# Design review: a minibinder for a DUF559 domain-containing protein

The target was a DUF559 domain-containing protein.

Target sequence: MTGTTRKRPRAPSPLEERFARDLRAVRVAVPEREYLFAAPRRWRFDFAWPHARVAVEIEGGVWTEGRHTRGAGFVADTEKYNAAAIAGWRVLRFTEKAVRDGTAIATIEQLLGAPPYNPGII

Starting binder: MSEEEREAQEYQRENRRQLGEFENNRGRNLSPAEQARRRDLQEITRLMDQLIAEPDGPNGEELRRRLLRILARFGVTEEELDEVIRLQREALQ

This is the structural model for those sequences.
Amino acid sequence: MTGTTRKRPRAPSPLEERFARDLRAVRVAVPEREYLFAAPRRWRFDFAWPHARVAVEIEGGVWTEGRHTRGAGFVADTEKYNAAAIAGWRVLRFTEKAVRDGTAIATIEQLLGAPPYNPGII
Amino acid sequence: MSEEEREAQEYQRENRRQLGEFENNRGRNLSPAEQARRRDLQEITRLMDQLIAEPDGPNGEELRRRLLRILARFGVTEEELDEVIRLQREALQ
Repeated sequence: MTGTTRKRPRAPSPLEERFARDLRAVRVAVPEREYLFAAPRRWRFDFAWPHARVAVEIEGGVWTEGRHTRGAGFVADTEKYNAAAIAGWRVLRFTEKAVRDGTAIATIEQLLGAPPYNPGII
Repeated sequence: MSEEEREAQEYQRENRRQLGEFENNRGRNLSPAEQARRRDLQEITRLMDQLIAEPDGPNGEELRRRLLRILARFGVTEEELDEVIRLQREALQ
């Protein structure tokens, strides 16, 4: 790391940077990152398109047997996502698999509109 | 929990369930053109991973050529690809 200064409080997740890379690579509209949607609460979306009220949260791994549906993390998450829904947000949560296999990008394009695509180009 | 909060919670659970259903049915409800786009997105993701991990590897030129052919369908130029790669490498270092 020789020529770049990062201003973020902490290093971004590799999975989040991969998603951001893919959005840029196929010309999806540039999102706001680490978007605060309910100040003064510190609730953030990993990615947001506020004009469309669409947001994305990238999960670090595949959860099984409802572990994320129980405990303190689940309780805090429910308050945040309930507030988002009341404020009109469509919040999508994607797993690592969905990011890696292009499903996350394809899903976002359904909500935002797909950029031009010409399958006839060889 | 207020009624509004309960409704929002149900909405978010339904959204997660629908995304799971979408993944299970991937490719079955799409038109041929939509399937082609989806396959191209998957391949872009895969080739980008390989190219960024080993830009000077033994297959780098071939990976780059394949990637550019697919990206041309999205209107993305070689210069734009180079910028995406540069930004990704900076972000991860």

All structures and effects on binding described here were computed, not measured.

## The binder's C-terminal end and middle of helix 2

Gln93Phe probably left the binder holding the target less tightly than the starting design, the first incumbent. Gln93, the binder's terminal residue, had no stable target contact, and the variant could not be docked with confidence. The contacts did not explain the loss.

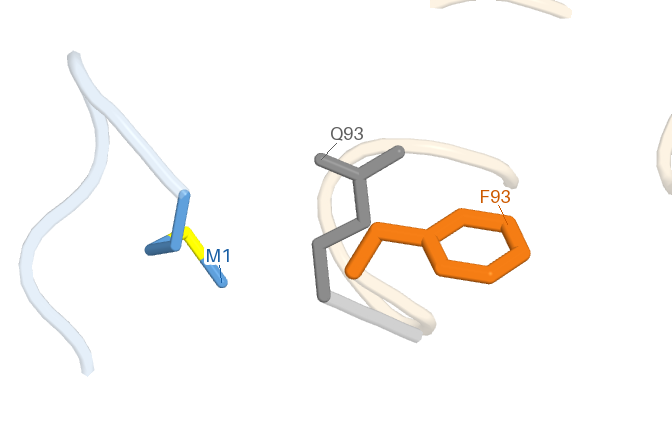
Gln93Phe overlaid on the earlier pose with target Met1, showing the old side chain in gray, the new in orange and target residues in blue. Throughout, dashed lines are the polar contacts of just the one model drawn; a bond that most other predictions lack is treated as absent in the text.

Met48Phe was predicted to be affinity-reducing. Met48, on binder helix 2, had rested against target Arg21, and the variant had no reliable placement. A rigid ring may have fitted that arginine less well than flexible methionine.

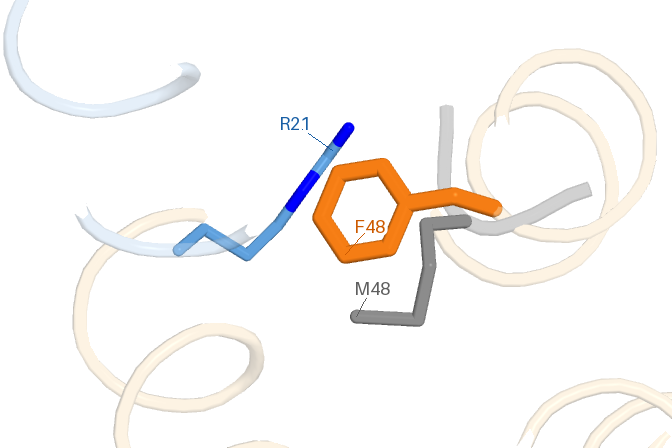
Met48Phe overlaid on the earlier pose, with target Arg21.

The computed effect of Asp49Glu with Gln93Thr, judged against the incumbent, was a reduction in binding. Asp49, on helix 2, had formed salt bridges with target Arg18, Arg21 and Arg100, while Gln93 had no lasting partner. The variant's pose was uncertain, and neither replacement could be singled out.

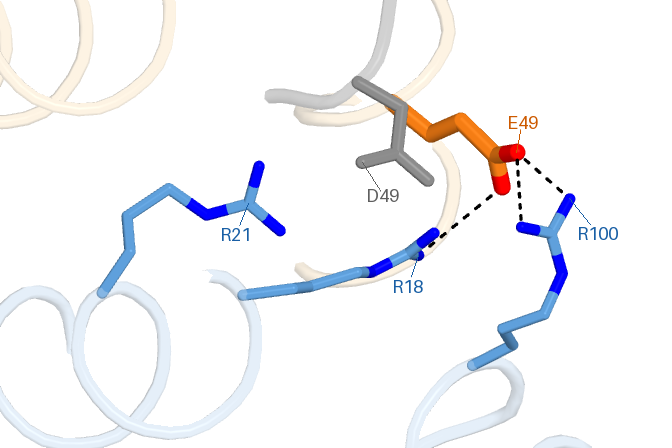
Asp49Glu with target Arg18, Arg21 and Arg100.

Gln88Glu probably loosened binding. Gln88, on binder helix 4, had lain against target Arg21, and no dependable complex emerged for the variant. An acid might have paired with that arginine, but repulsion from nearby target Glu17 may have prevailed.

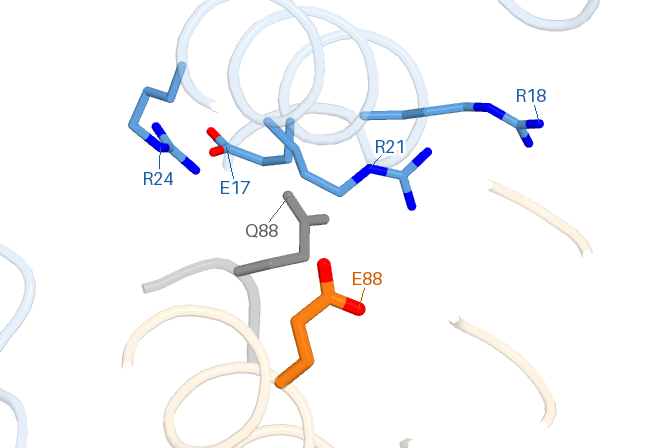
Gln88Glu overlaid on the earlier pose, with target Glu17, Arg18, Arg21 and Arg24.

## Helices 2 and 4 along the target's helical face

Leu41Tyr was modelled as affinity-enhancing and became the incumbent. Leu41, on helix 2, had covered target Val26, Ile105 and Ala106. Tyrosine kept all three and reached target Glu109, although binder Leu19 lost touch with target Phe94. A ring with a polar tip plausibly suited this nonpolar patch with its acidic rim.

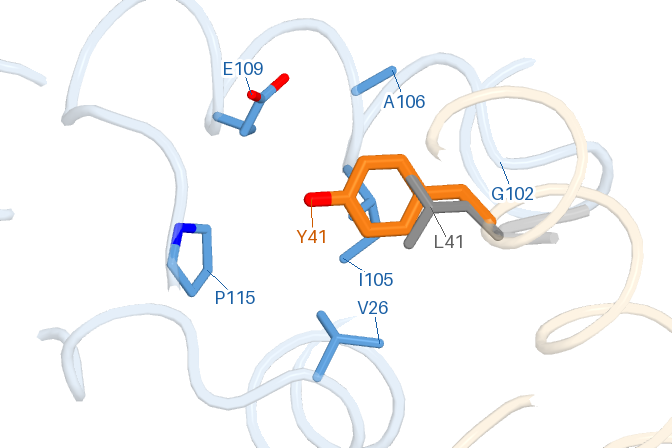
Leu41Tyr with target Val26, Ile105, Ala106, Glu109 and neighbours.

The predicted effect of Thr45Asp with Val76Ile was a large reduction in binding. Thr45, on helix 2, had hydrogen-bonded to target Asp22, and Val76, in the loop after helix 3, had leaned on target Arg27. The variant could not be placed reliably. Setting one aspartate beside another was a plausible cause, but it was not tested alone.

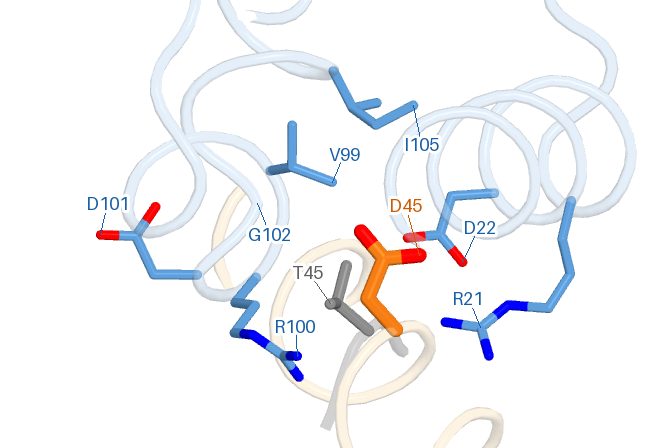
Thr45Asp overlaid on the earlier pose, with target Arg21, Asp22, Arg100 and neighbours.

Ala33Phe probably left binding about as tight as before, and it was not kept. Ala33, on helix 2, had made no consistent contact, whereas phenylalanine reached target Tyr117 and Pro119. Extra contact with this loop brought no evident benefit.

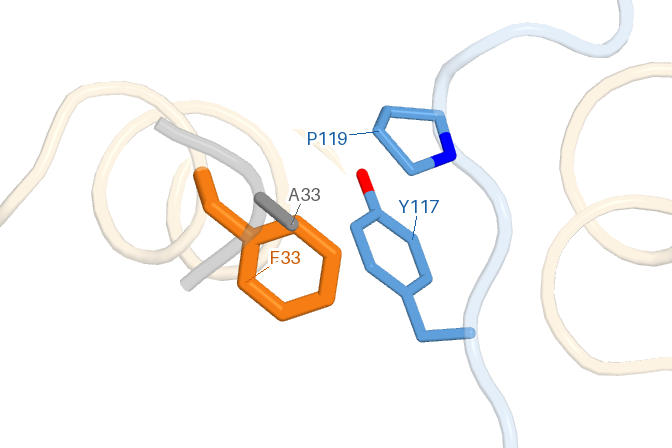
Ala33Phe with target Tyr117 and Pro119.

Gln88Thr was predicted to be strongly affinity-enhancing and joined Tyr41 in the incumbent. Glutamine had touched target Glu17 and Arg21, while threonine touched only Arg21. Elsewhere, binder Ala36 gained packing on target Tyr117, binder Phe74 met target Pro115, and binder Thr45 traded its hydrogen bond to target Asp22 for one to the Arg100 backbone. Binder Arg37 and Arg73 lost contacts with target Pro115 and Pro119, respectively. A short, neutral side chain may have let the binder settle better, which would also fit the glutamate result.

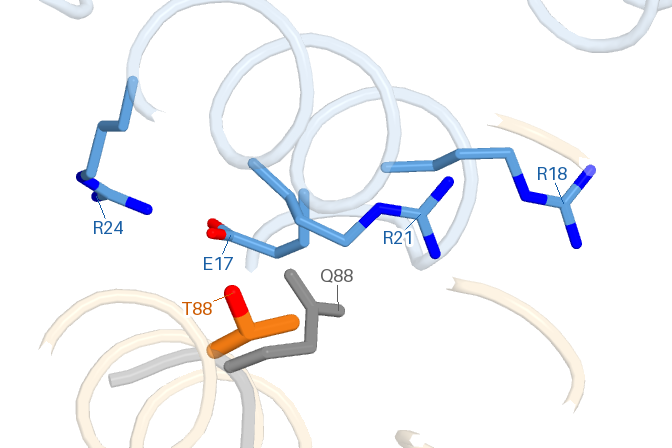
Gln88Thr with target Glu17, Arg18, Arg21 and Arg24.

## Helix 2 at target Tyr117 and the arginine cluster

The modelled effect of Ala36Arg was a reduction in binding. Ala36, on helix 2, had nestled against target Tyr117 and made a backbone hydrogen bond to it. Arginine lost both interactions and touched target Pro119 instead, while binder Phe74 left target Pro115. The new contact apparently did not compensate.

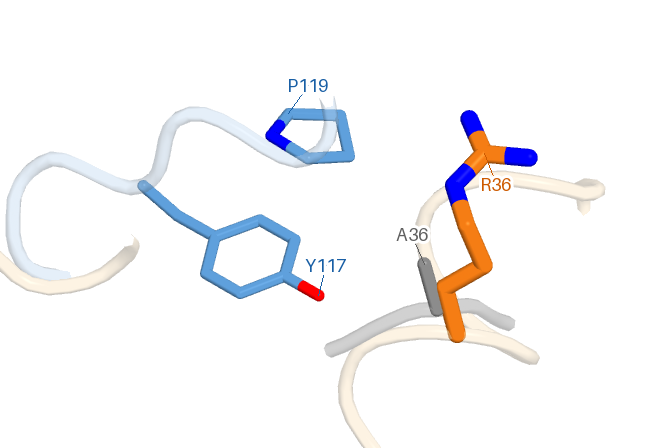
Ala36Arg with target Tyr117 and Pro119.

Asp49Glu on its own probably made binding far weaker. Like aspartate in this incumbent, glutamate formed salt bridges with target Arg18 and Arg21. Elsewhere some contacts appeared and others vanished, including binder Arg38 with target Ala106 and binder Leu92 with target Pro14. The extra methylene may have displaced the helix, but the local contacts did not explain so large a loss.

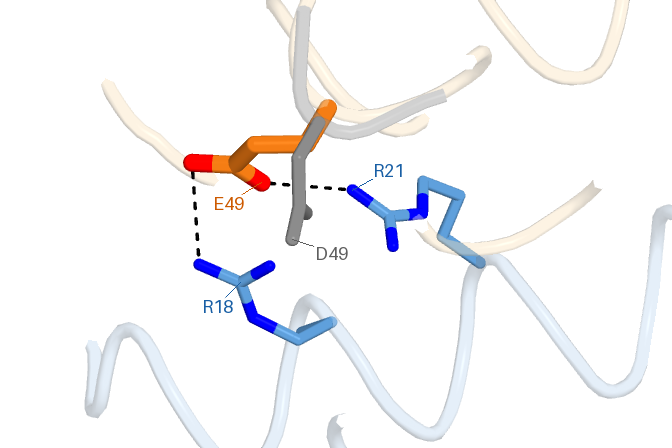
Asp49Glu with target Arg18 and Arg21.

Asp40Glu was computed to be strongly affinity-reducing. Asp40, on helix 2, had both touched and hydrogen-bonded to target Tyr117, whereas glutamate held no stable contact. The binder shifted, its helix 1 gaining contacts with target Phe74 and Thr95. Binder Ala36 lost target Tyr117, and binder Arg73 lost its backbone bond to target Asn118. Holding this loop seemed to require the shorter acid.

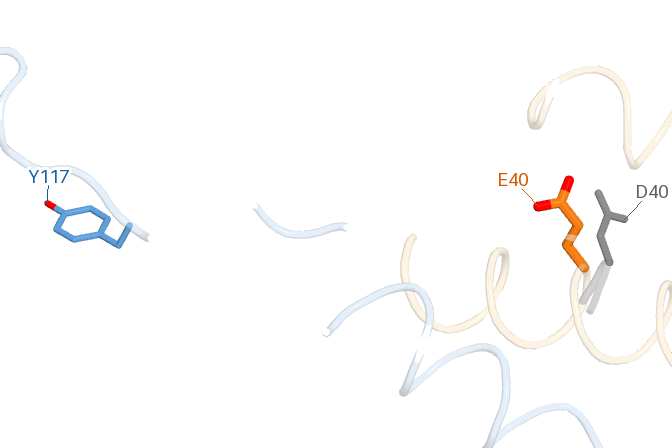
Asp40Glu with target Tyr117.

## Around target Val26 and the C-terminal loop

The predicted effect of reverting to leucine, Tyr41Leu, was a large reduction in binding. In the incumbent, Tyr41 covered target Val26, Ile105, Ala106 and Glu109, and also hydrogen-bonded to Glu109. The variant's position was uncertain. Leucine lacks both the reach and the hydroxyl, and either could have mattered.

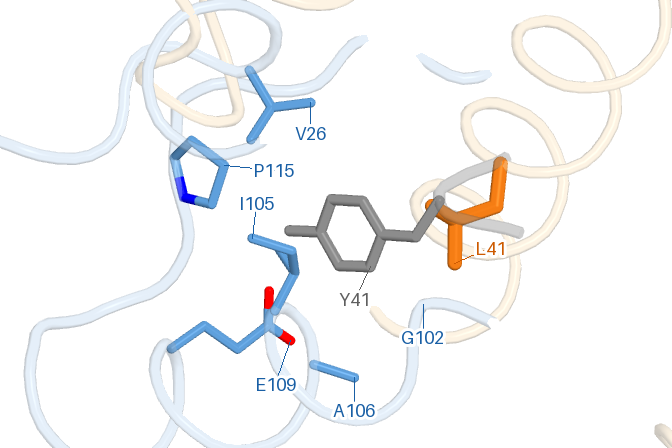
Tyr41Leu overlaid on the earlier pose, with target Val26, Ile105, Ala106, Glu109 and neighbours.

Ala36Glu with Tyr41Leu probably left the binder holding far less tightly. The pair replaced one residue that met target Tyr117 and another that bonded to target Glu109, and no trustworthy pose resulted. Since Tyr41Leu had been very damaging alone, glutamate's own effect remained unknown.

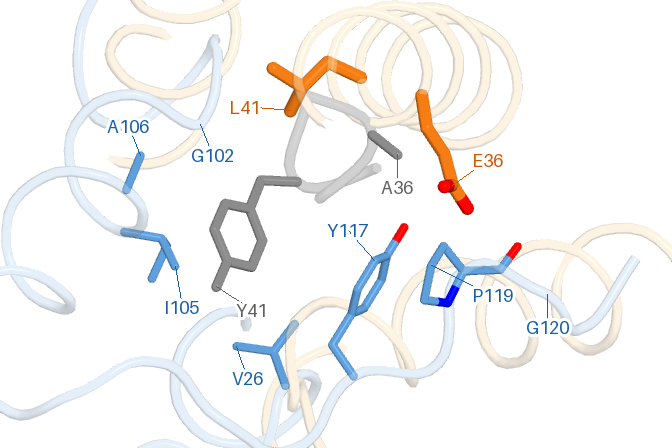
Ala36Glu and Tyr41Leu overlaid on the earlier pose, with target Val26, Ile105, Ala106, Tyr117 and neighbours.

Tyr41Leu with Thr88Leu was predicted to be strongly affinity-reducing. Thr88 had rested on target Arg21 and Tyr41 on the patch around target Ile105, and the variant again could not be positioned reliably. Leucine at 88 did not rescue the reversion, but could not be judged separately.

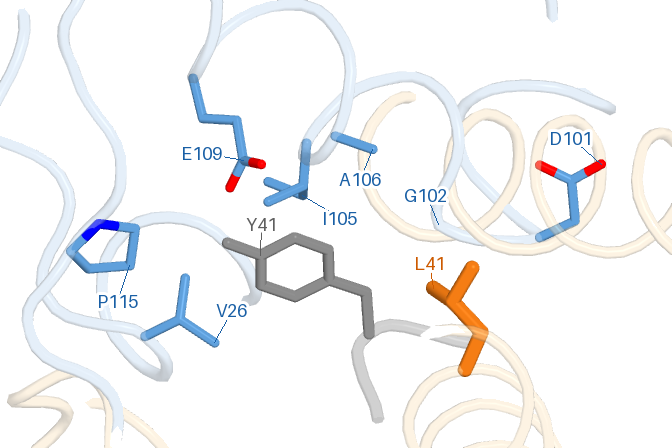
Tyr41Leu overlaid on the earlier pose, with target Val26, Ile105, Ala106, Glu109 and neighbours.

The computed effect of Ala36Pro was a reduction in binding. Proline retained the backbone hydrogen bond to target Tyr117 but lost alanine's packing there. Other contacts rearranged, with binder Thr45 leaving the target Arg100 backbone and binder helix 1 gaining partners. As with arginine, lost packing may have contributed, and proline can also strain a helix.

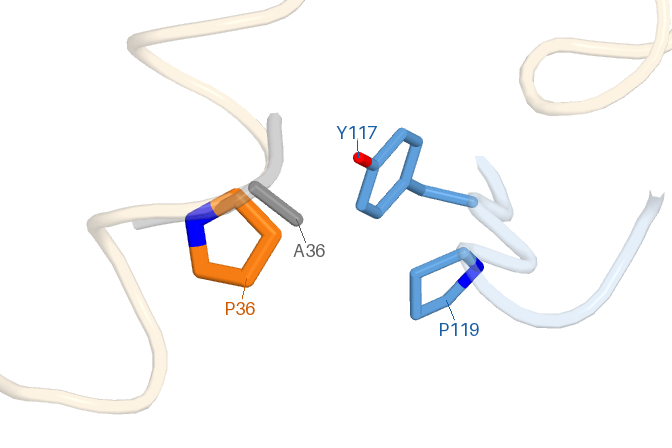
Ala36Pro with target Tyr117 and Pro119.

Phe74Trp probably weakened binding greatly. Binder Phe74, on helix 3, had sat among target Val26, Pro115 and Tyr117, and the variant gave no convincing complex. The larger indole may have overfilled that space.

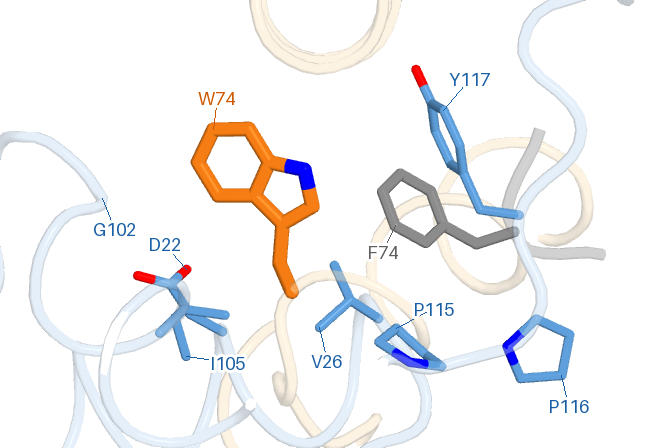
Phe74Trp overlaid on the earlier pose, with target Val26, Pro115, Tyr117 and neighbours.

## Polar contacts from helix 2 and the loop after helix 3

Thr45Ser with Val76Thr was modelled as affinity-enhancing, and both entered the incumbent. Thr45 had touched target Asp22 and bonded to the Arg100 backbone, whereas serine hydrogen-bonded to target Arg18, Arg21 and Asp22. Position 76 exchanged packing on target Arg27 for a hydrogen bond to the target Ala25 backbone. Binder Arg37 and Arg73 regained their proline contacts, while binder Phe74 lost target Pro115 and binder Gly75 lost target Arg27. Small hydroxyl side chains plausibly suited both sites, but neither replacement could be credited alone.

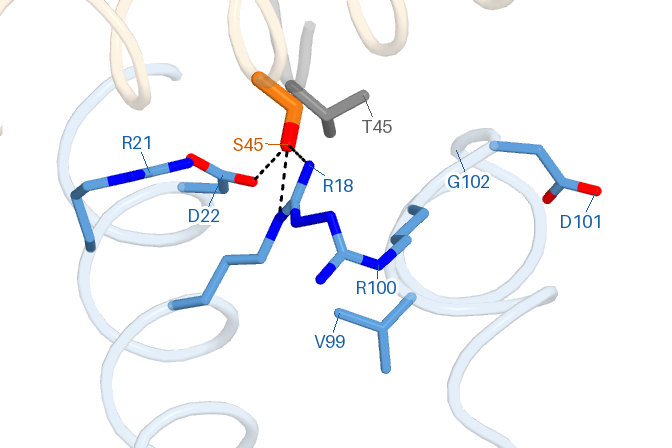
Thr45Ser with target Arg18, Arg21, Asp22, Arg100 and neighbours.

The predicted effect of Ala36Arg, judged against this incumbent, was about neutral, and it was not kept. Arginine again traded the backbone bond to target Tyr117 for contact with target Pro119, and binder Arg38 gained a salt bridge to target Asp101. Ala36 no longer packed against Tyr117 in this incumbent, so there may have been less to lose than before.

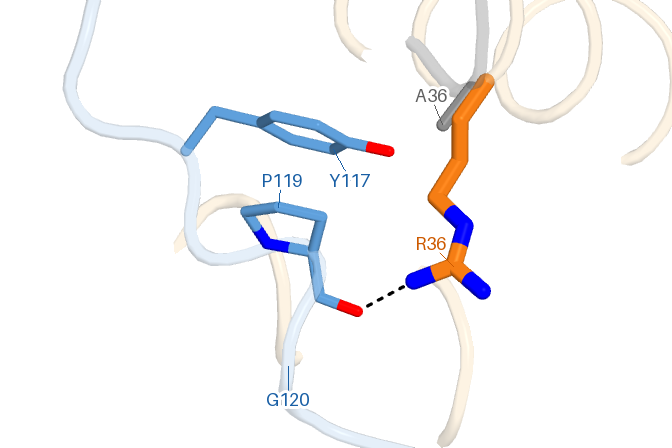
Ala36Arg with target Tyr117, Pro119 and Gly120.

## The interface as a whole

The best design carried Leu41Tyr, Thr45Ser, Val76Thr and Gln88Thr. It was predicted to bind far better than the starting design, with a confidently modelled interface.

Final binder: MSEEEREAQEYQRENRRQLGEFENNRGRNLSPAEQARRRDYQEISRLMDQLIAEPDGPNGEELRRRLLRILARFGTTEEELDEVIRLTREALQ

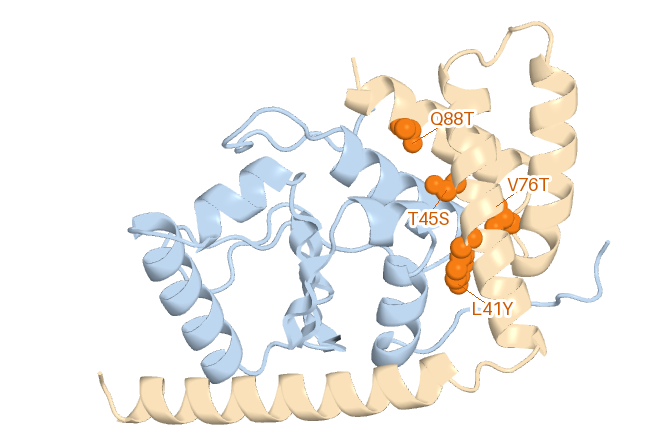
The final complex, with the target pale blue, the binder pale orange and side chains that differ from the start as orange spheres.

The predictions favored tyrosine at binder position 41, covering target Val26, Ile105 and Ala106 and bonding to Glu109. They preferred short acids at binder positions 40 and 49, facing target Tyr117 and the Arg18, Arg21 and Arg100 cluster, respectively. Along target Arg21, they favored flexible methionine at 48 and small, neutral threonine at 88. Serine at 45 and threonine at 76 were favored as a pair, bonding around target Asp22 and to the Ala25 backbone. Binder Phe74 fitted between target Val26 and Tyr117, and nothing tried improved on alanine at 36. Binder Arg37 and Arg73 also held the target's C-terminal loop, though neither was varied.

The predictions disfavored lengthening either acid, returning to leucine at 41, larger aromatics at 48 or 74, phenylalanine at 93, glutamate at 88 and proline at 36. Reaching for target Pro119 from binder position 33 or 36 brought no predicted gain.